# Designing a minibinder against GlpP

The target was GlpP, the glycerol-3-phosphate responsive antiterminator from Halanaerobiales.

Target sequence, possibly a single domain: MSYLAKILNQSPVIAAVKSISDIQKVPEKINVILILYTDIFYLEKMIDLAVAKDLLVLLHVDLFKGLSRDEYGIKYLAQKTGIDGIVSTKGYLIKAAKKHNLIAVQRLFILDSSAFEKALRIVNDAQPDFIEVLPGLVYPRIAKKLRRRINQPLIAGGMIEKTKDIDDILAAKAIAISTSNKKLWTYRNY

Starting binder sequence: MTEEEKKLVKEKAEKILEEIAKIDSDLGIVYLILRKAMTKWAKEKGILTNSKELAQLLNILIDVMMDYYPKNGLGPITFKDII

In silico complex, binder last:
Amino acid sequence: MSYLAKILNQSPVIAAVKSISDIQKVPEKINVILILYTDIFYLEKMIDLAVAKDLLVLLHVDLFKGLSRDEYGIKYLAQKTGIDGIVSTKGYLIKAAKKHNLIAVQRLFILDSSAFEKALRIVNDAQPDFIEVLPGLVYPRIAKKLRRRINQPLIAGGMIEKTKDIDDILAAKAIAISTSNKKLWTYRNY
Amino acid sequence: MTEEEKKLVKEKAEKILEEIAKIDSDLGIVYLILRKAMTKWAKEKGILTNSKELAQLLNILIDVMMDYYPKNGLGPITFKDII
């Protein structure tokens, strides 16, 4: 089992962040951040702060600026930045991350039956380590259907607004949720 | 990191890994414990000060784990077995 999965079992909220200020606000019980977008000029500073706070770091690479979106860019991220993994909608970047010893999280946007079947083909081809399903609010409705077809740990992200939404997602056997809503970063803070 | 610092990191990681491996056989748990101990130690020693040094440290930890298990008759492991 992945070391990321073990940490998420203990603390299932991933703080989705956009800035150094957001990282500064991450509470102690959160162990994993997702950098939603940044660039080559700011990434090092964000990672330095994450190291200081003992955070595992996922980087959404689709919106990252300053590196080619190919195997060379992924290799640089793996060898020079200290991130733990990437999040991407692009199967070829998932494959590159796995080749270069990064945790590979496949982001899937599942809005209808056509998107669901396309998502299954993407997963079968790319063989990600984790899957992030968007919109996360919808995840409980499709969880059983999705679980019958895939075995990867599932993260739900997007449109999560209340602690009850998190409760419903976790009851539907997602390993974690991802949210930029700072009010939810204290979920189960006891 | 300097070559001397890499050697110190490797030697320390090997020592800690030997102790952790006696306690737990789950490779993900072993890596988490090793990572936390080594990042704390390297920060205290002034070896880990930035993200480039973090990347070097983490790669050394993986290499140490991949070397340890065959040498101790536990069969080869790959990075996929850790993550």
């Amino acid at each position: 089992m992945s070391y990321l999965a073990k940490i998420l079992n203990q603390s299932p909220v991933i703080a989705a962040v956009k800035s150094i200020s957001d990282i500064q606000k991450v509470p102690e019980k959160i162990n994993v951040i997702l950098i939603l977008y940044t660039d080559i000029f700011y990434l090092e500073k964000m990672i330095d702060l994450a190291v200081a706070k003992d955070l595992l770091v996922l980087l959404h690479v689709d919106l990252f600026k300053g590196l080619s979106r190919d195997e060379y860019g992924i290799k640089y991220l793996a060898q020079k930045t200290g991130i733990d993994g990437i999040v991407s909608t692009k199967g070829y970047l998932i494959k590159a991350a796995k080749k270069h010893n990064l945790i590979a999280v496949q982001r899937l946007f599942i809005l209808d039956s056509s998107a669901f079947e396309k998502a299954l083909r993407i997963v079968n081809d790319a063989q990600p380590d984790f899957i992030e399903v968007l919109p996360g609010l919808v995840y409980p409705r499709i969880a059983k259907k999705l679980r019958r077809r895939i075995n990867q740990p599932l993260i739900a992200g997007g449109m999560i607004e209340k602690t009850k939404d998190i409760d419903d997602i976790l009851a539907a056997k997602a390993i974690a949720i991802s949210t930029s809503n700072k009010k939810l970063w204290t979920y189960r803070n006891y | 990191m300097t070559e001397e610092e890499k050697k110190l990191v490797k030697e320390k990681a090997e020592k800690i890994l030997e102790e952790i491996a006696k306690i737990d056989s789950d490779l993900g748990i072993v890596y988490l414990i090793l990572r936390k101990a080594m990042t704390k130690w390297a920060k205290e020693k002034g070896i880990l000060t930035n993200s480039k040094e973090l990347a070097q440290l983490l790669n050394i930890l993986i290499d140490v784990m991949m070397d340890y298990y065959p040498k101790n008759g536990l069969g080869p492991i790959t990075f996929k077995d850790i993550i």

Every structure and binding outcome here was computed rather than measured.

## Trial 1: D26S+L54F

The D26S+L54F variant was predicted to bind less avidly than the starting design, which remained the incumbent, or best design so far. Binder Asp26, in a loop, had formed a salt bridge with target Lys6, while Leu54 in binder helix 3 had rested against target Val51 and Gly82. Lost charge or added bulk may have hurt, but the variant could not be placed reliably.

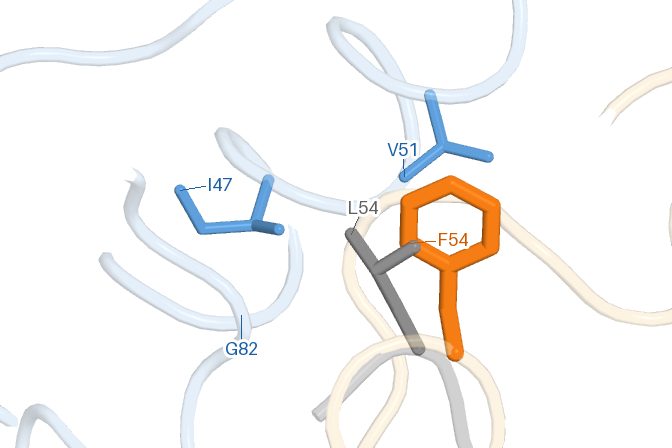
L54F overlaid on the earlier pose near target Ile47, Val51 and Gly82, with the old side chain gray, the new one orange and target residues blue. Here and below, any dashes link polar atoms that lie close in one sampled model; the text goes by what most predictions agree on, which may be fewer bonds.

## Trial 2: G28Y+L54N

Following G28Y+L54N, the modelled complex showed impaired binding, and both changes were dropped. Gly28 in binder helix 2 had grazed target Met1, Tyr3 and Lys6. Tyrosine may have crowded that spot, and the short, polar asparagine may have covered target Val51 poorly, though no dependable structure emerged to check either idea.

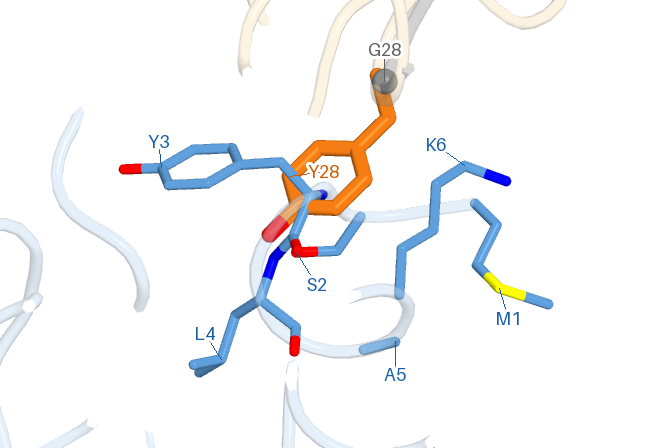
G28Y overlaid on the earlier pose beside target Met1 through Lys6.

## Trial 3: K52E+L54K

With K52E+L54K, affinity was expected to increase greatly, and this variant became the incumbent. Binder Lys54 preserved leucine's packing against target Val51 and Gly82, adding a hydrogen bond to the Gly82 backbone and a salt bridge to target Asp84. Lysine plausibly suited this site because its hydrocarbon stem ends in a positive charge.

Binder position 52 only brushed target Lys80 before and after, while binder Arg35 shifted its packing from target Leu56 to Tyr3. The contacts pointed toward Lys54, although neither change was tested alone.

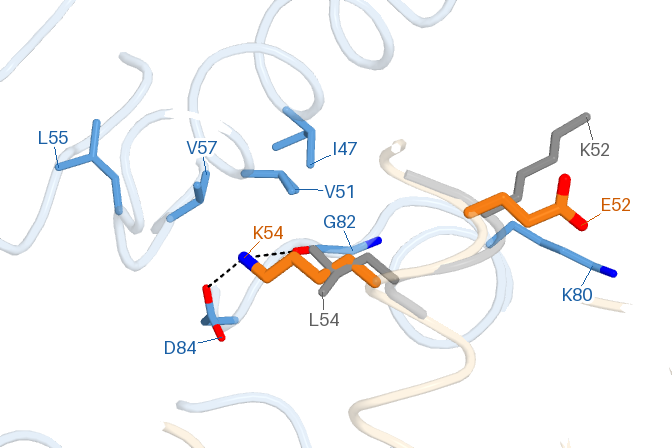
L54K and K52E with target Val51, Lys80, Gly82 and Asp84.

## Trial 4: R35K+F79S

After R35K+F79S, the predicted interface was less stable, so the incumbent stayed. In binder helix 2, Lys35 kept the salt bridge to target Asp84 but lacked arginine's hydrogen bond to target Tyr3. In the binder's terminal loop, Ser79 exchanged phenylalanine's packing across target Asn101, Leu102 and Ile103 for a hydrogen bond to Asn101. Either loss could have mattered.

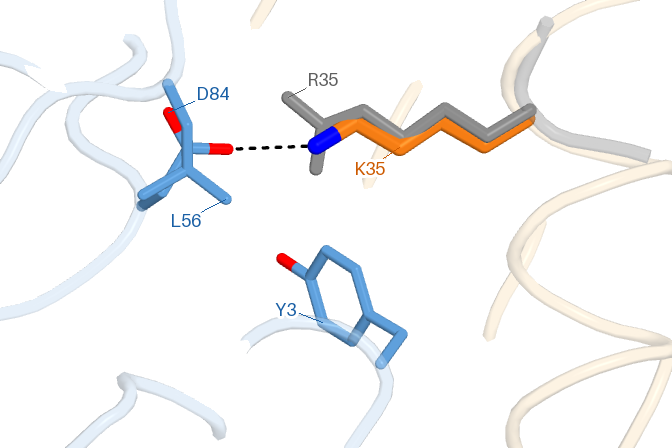
R35K with target Tyr3, Leu56 and Asp84.

## Trial 5: D26G+N59D

The D26G+N59D variant was predicted to bind far less avidly than the incumbent and was discarded. Binder Gly26 could not form the salt bridge to target Lys6. Asn59 in binder helix 3 had skimmed target Ala78 and Gln79, whereas aspartate made no lasting contact. Both replacements of Asp26 had now accompanied setbacks, suggesting that its charge was useful.

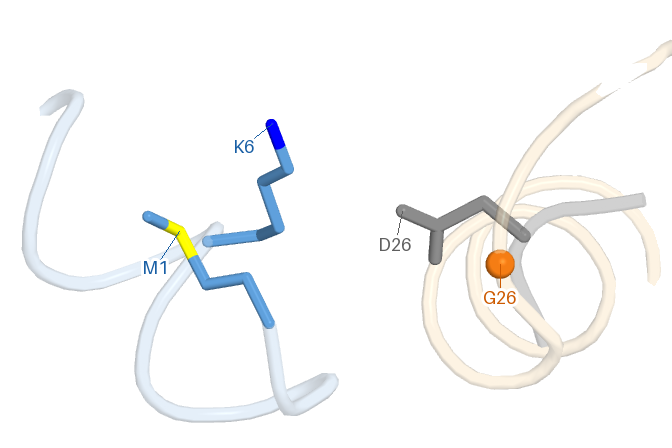
D26G with target Met1 and Lys6.

## Trial 6: K54R+F79Y

Following K54R+F79Y, computed binding was severely impaired, and the incumbent held. Binder Arg54 reproduced lysine's contacts. Binder Tyr79 gained hydrogen bonds to the backbone of target Asn101, Leu102 and Ile103 but stopped packing against Ile103. These contacts did not explain so large a decline. One possibility was that stripping water from the hydroxyl cost more than its new bonds repaid.

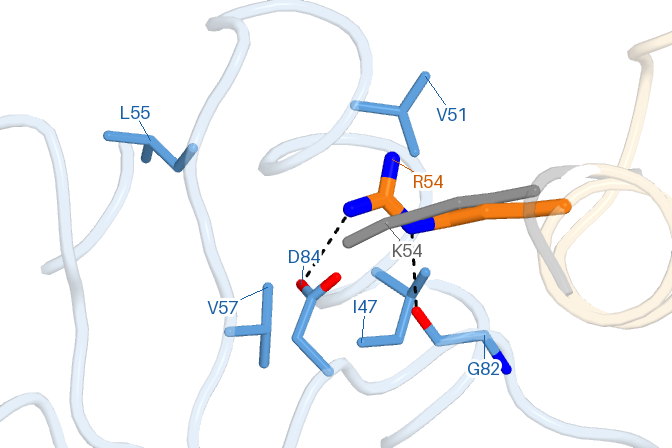
K54R with target Val51, Gly82 and Asp84.

## Trial 7: K80Q+I83V

With K80Q+I83V, affinity was expected to increase, and both changes were carried forward. Lys80 in the binder's terminal loop had sat near target Lys98, another positive charge. Neutral glutamine packed against that lysine, probably relieving repulsion. Binder Val83, though smaller than isoleucine, kept the backbone hydrogen bond to target Ser2 and the contacts with target Tyr3, Ile103 and Asp129. Either change may have contributed.

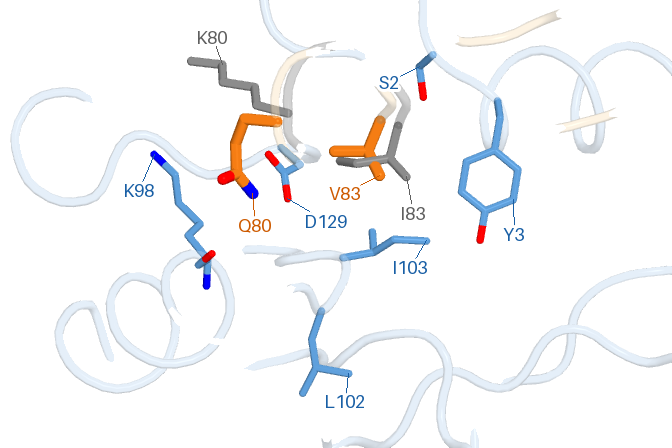
I83V and K80Q with target Ser2, Tyr3, Lys98, Ile103 and Asp129.

## Trial 8: I33N+A42M

The modelled interface after I33N+A42M was more stable, giving a new incumbent. Neither position, both in binder helix 2, touched the target consistently before or after. Elsewhere, binder Asp26 gained a hydrogen bond to the backbone of target Met1, while the binder's tail lost its packing against target Ile103. The contacts offered no clear explanation, and the effect may have been indirect.

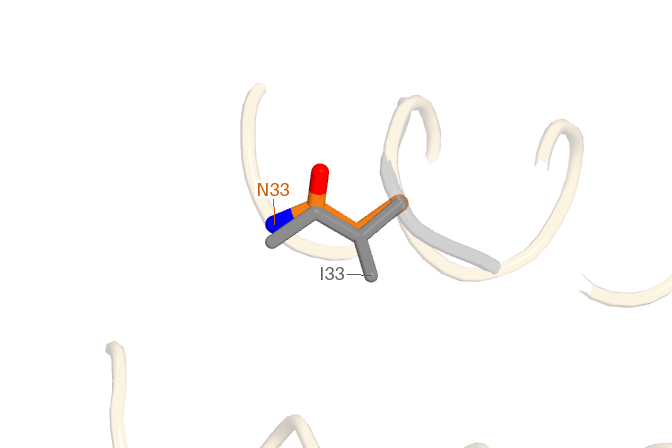
I33N, with no target residue close enough to draw.

## Trial 9: L48Y+N50S

The L48Y+N50S variant was predicted to bind about as well as the incumbent and was not adopted. In the binder loop preceding helix 3, Tyr48 leaned on target Val51 as leucine had, and Ser50, like asparagine, only grazed target Asp48 and Val51. A ring apparently could supply the same nonpolar cover as leucine.

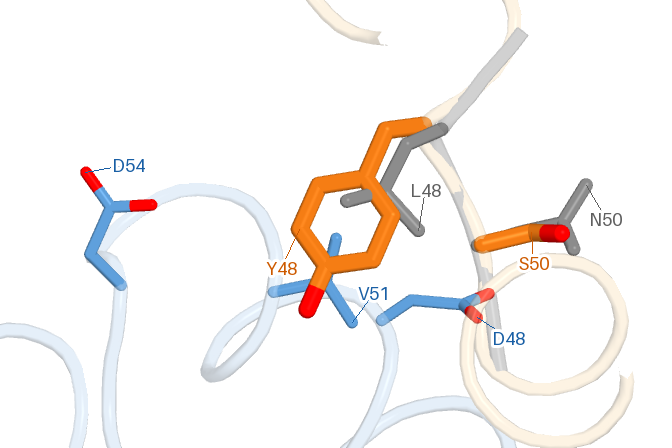
L48Y and N50S with target Asp48, Val51 and Asp54.

## Trial 10: I29L+E52K

Following I29L+E52K, the modelled complex showed improved binding, and the variant became the incumbent. Leu29 in binder helix 2 lay against target Lys6, as isoleucine had. Binder position 52 returned to lysine, still scarcely meeting target Lys80. The benefit may have come from a better fit elsewhere: binder Leu32 and Arg35 regained packing against target Tyr3, as did binder Phe79 against target Ile103. The reversal also suggested that Glu52 had been dispensable in trial 3.

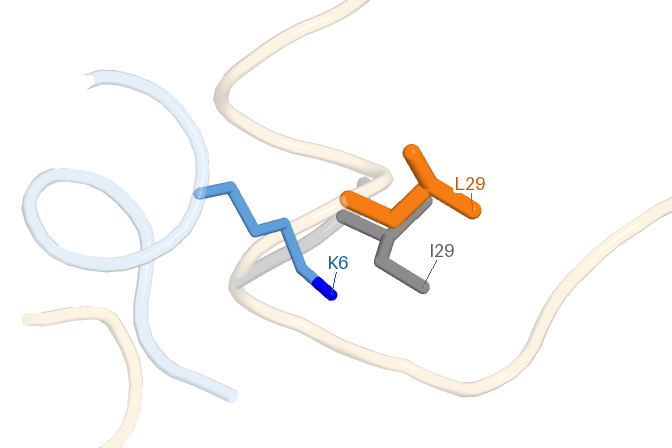
I29L with target Lys6.

## Trial 11: L32S+A55G

With L32S+A55G, affinity was expected to fall sharply, so neither change was kept. Leu32 in binder helix 2 had spanned target Tyr3, Lys6 and Ile7, but serine reached only Tyr3. Ala55 in binder helix 3 had nestled against target Lys80 and Thr81, whereas glycine merely brushed Thr81 and Gly82. Both changes removed nonpolar surface, and glycine may also have loosened the helix.

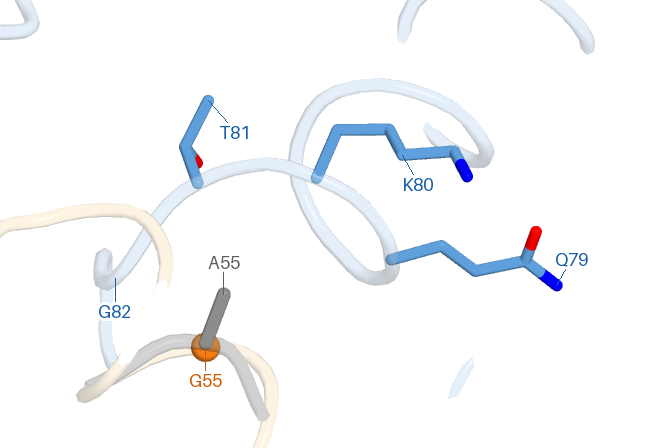
A55G with target Gln79, Lys80, Thr81 and Gly82.

## Trial 12: G28S+Y31W

After G28S+Y31W, the predicted interface was about as stable as before, and the incumbent remained. Binder Ser28 added a hydrogen bond to the backbone of target Met1 and packed against target Ser2, Tyr3 and Lys6. Along the same helix, Trp31 retained tyrosine's contact with target Tyr3. However, the packing regained in trial 10 disappeared, perhaps cancelling the gains.

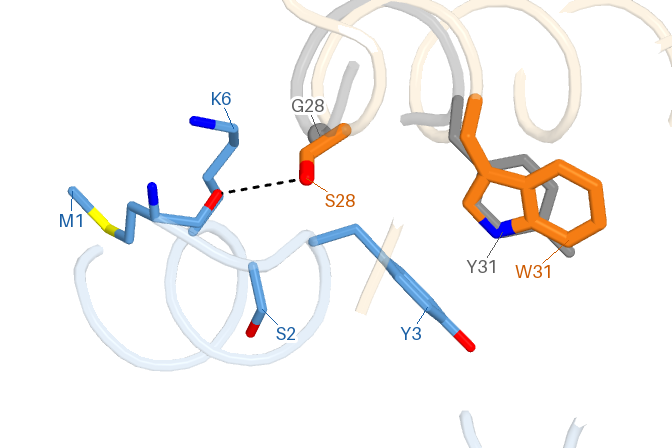
G28S and Y31W with target Met1, Ser2, Tyr3 and Lys6.

## Trial 13: L48S+V83I

The L48S+V83I variant was predicted to bind far less avidly than the incumbent and was set aside. Binder Ser48 lost leucine's contact with target Val51, and binder Lys43 also let go of that valine. Binder Ile83 kept valine's contacts and added target Tyr3. Since earlier incumbents had carried Ile83, and bulky Tyr48 had been tolerated, uncovering Val51 seemed the likelier cause.

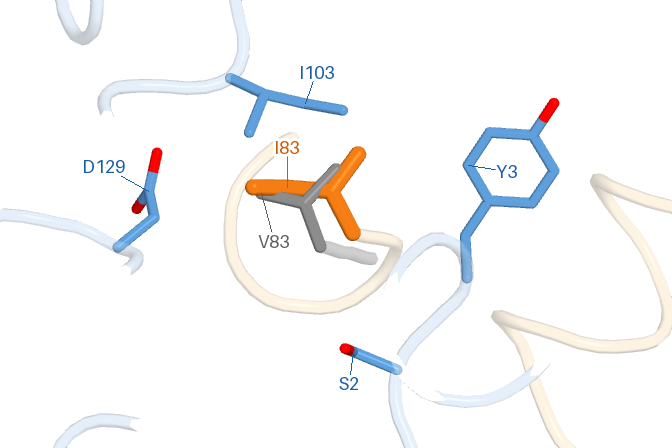
V83I with target Ser2, Tyr3, Ile103 and Asp129.

## Trial 14: L32E+T39N

Following L32E+T39N, computed binding was impaired, leaving the incumbent in place. Of leucine's partners, binder Glu32 retained only target Ile7. Further along helix 2, Asn39 lost threonine's faint contact with target Asp54, and binder Arg35 disengaged from target Tyr3 and Asp84. As with serine in trial 11, a polar side chain seemed a poor substitute for Leu32.

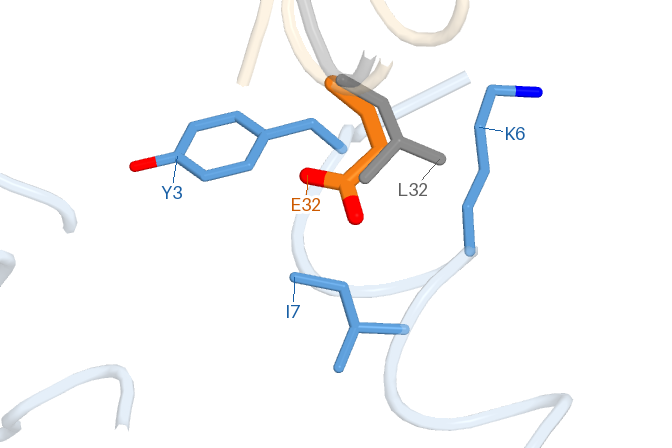
L32E with target Tyr3, Lys6 and Ile7.

## Trial 15: K43L+I82M

With K43L+I82M, affinity was expected to decrease, and the changes were dropped. Lys43 in binder helix 2 had formed a salt bridge with target Asp54, while packing against target Val51 and hydrogen bonding to its backbone. Leucine, lacking the charged amine, kept none of these contacts, which probably accounted for the decline. Met82 in the binder's tail preserved isoleucine's backbone-to-backbone hydrogen bond with target Tyr3.

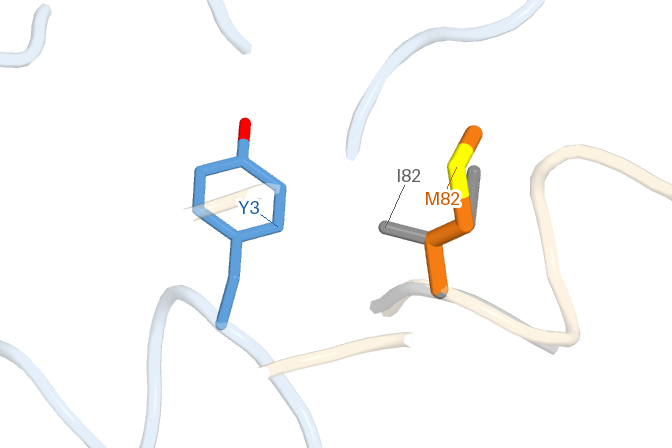
I82M with target Tyr3.

## The final design

The best design came from trial 10 and was predicted to bind far better than the start, from which it differed by I29L+I33N+A42M+L54K+K80Q+I83V.

Final binder sequence: MTEEEKKLVKEKAEKILEEIAKIDSDLGLVYLNLRKAMTKWMKEKGILTNSKEKAQLLNILIDVMMDYYPKNGLGPITFQDIV

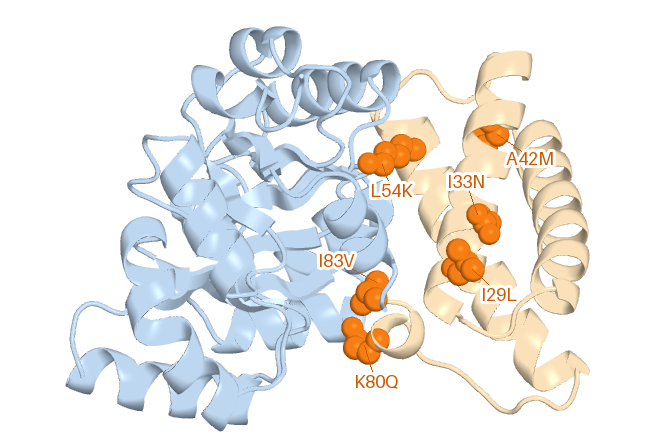
The final complex, with the target pale blue, the binder pale orange and side chains that differ from the start as orange spheres.

## What GlpP wants from a binder

Because changes came in pairs, preferences at single positions remained inferences. The predictions favored complementary charges: binder Asp26 facing target Lys6, binder Lys43 facing target Asp54, and binder Arg35 and Lys54 facing target Asp84. Beside target Lys98, they favored neutral glutamine at binder position 80.

They also favored nonpolar cover: binder Leu29 and Leu32 on the target's first helix, leucine or tyrosine at binder position 48 over target Val51, binder Ala55 against target Lys80 and Thr81, and binder Phe79 and Val83 around target Ile103.

The changes to avoid were those that broke the salt bridges or put small or polar side chains at binder positions 32, 48 and 79, along with glycine at 55. Even conservative swaps between lysine and arginine, or from phenylalanine to tyrosine, accompanied weaker predicted binding, and extra hydrogen bonds were no guarantee of a gain.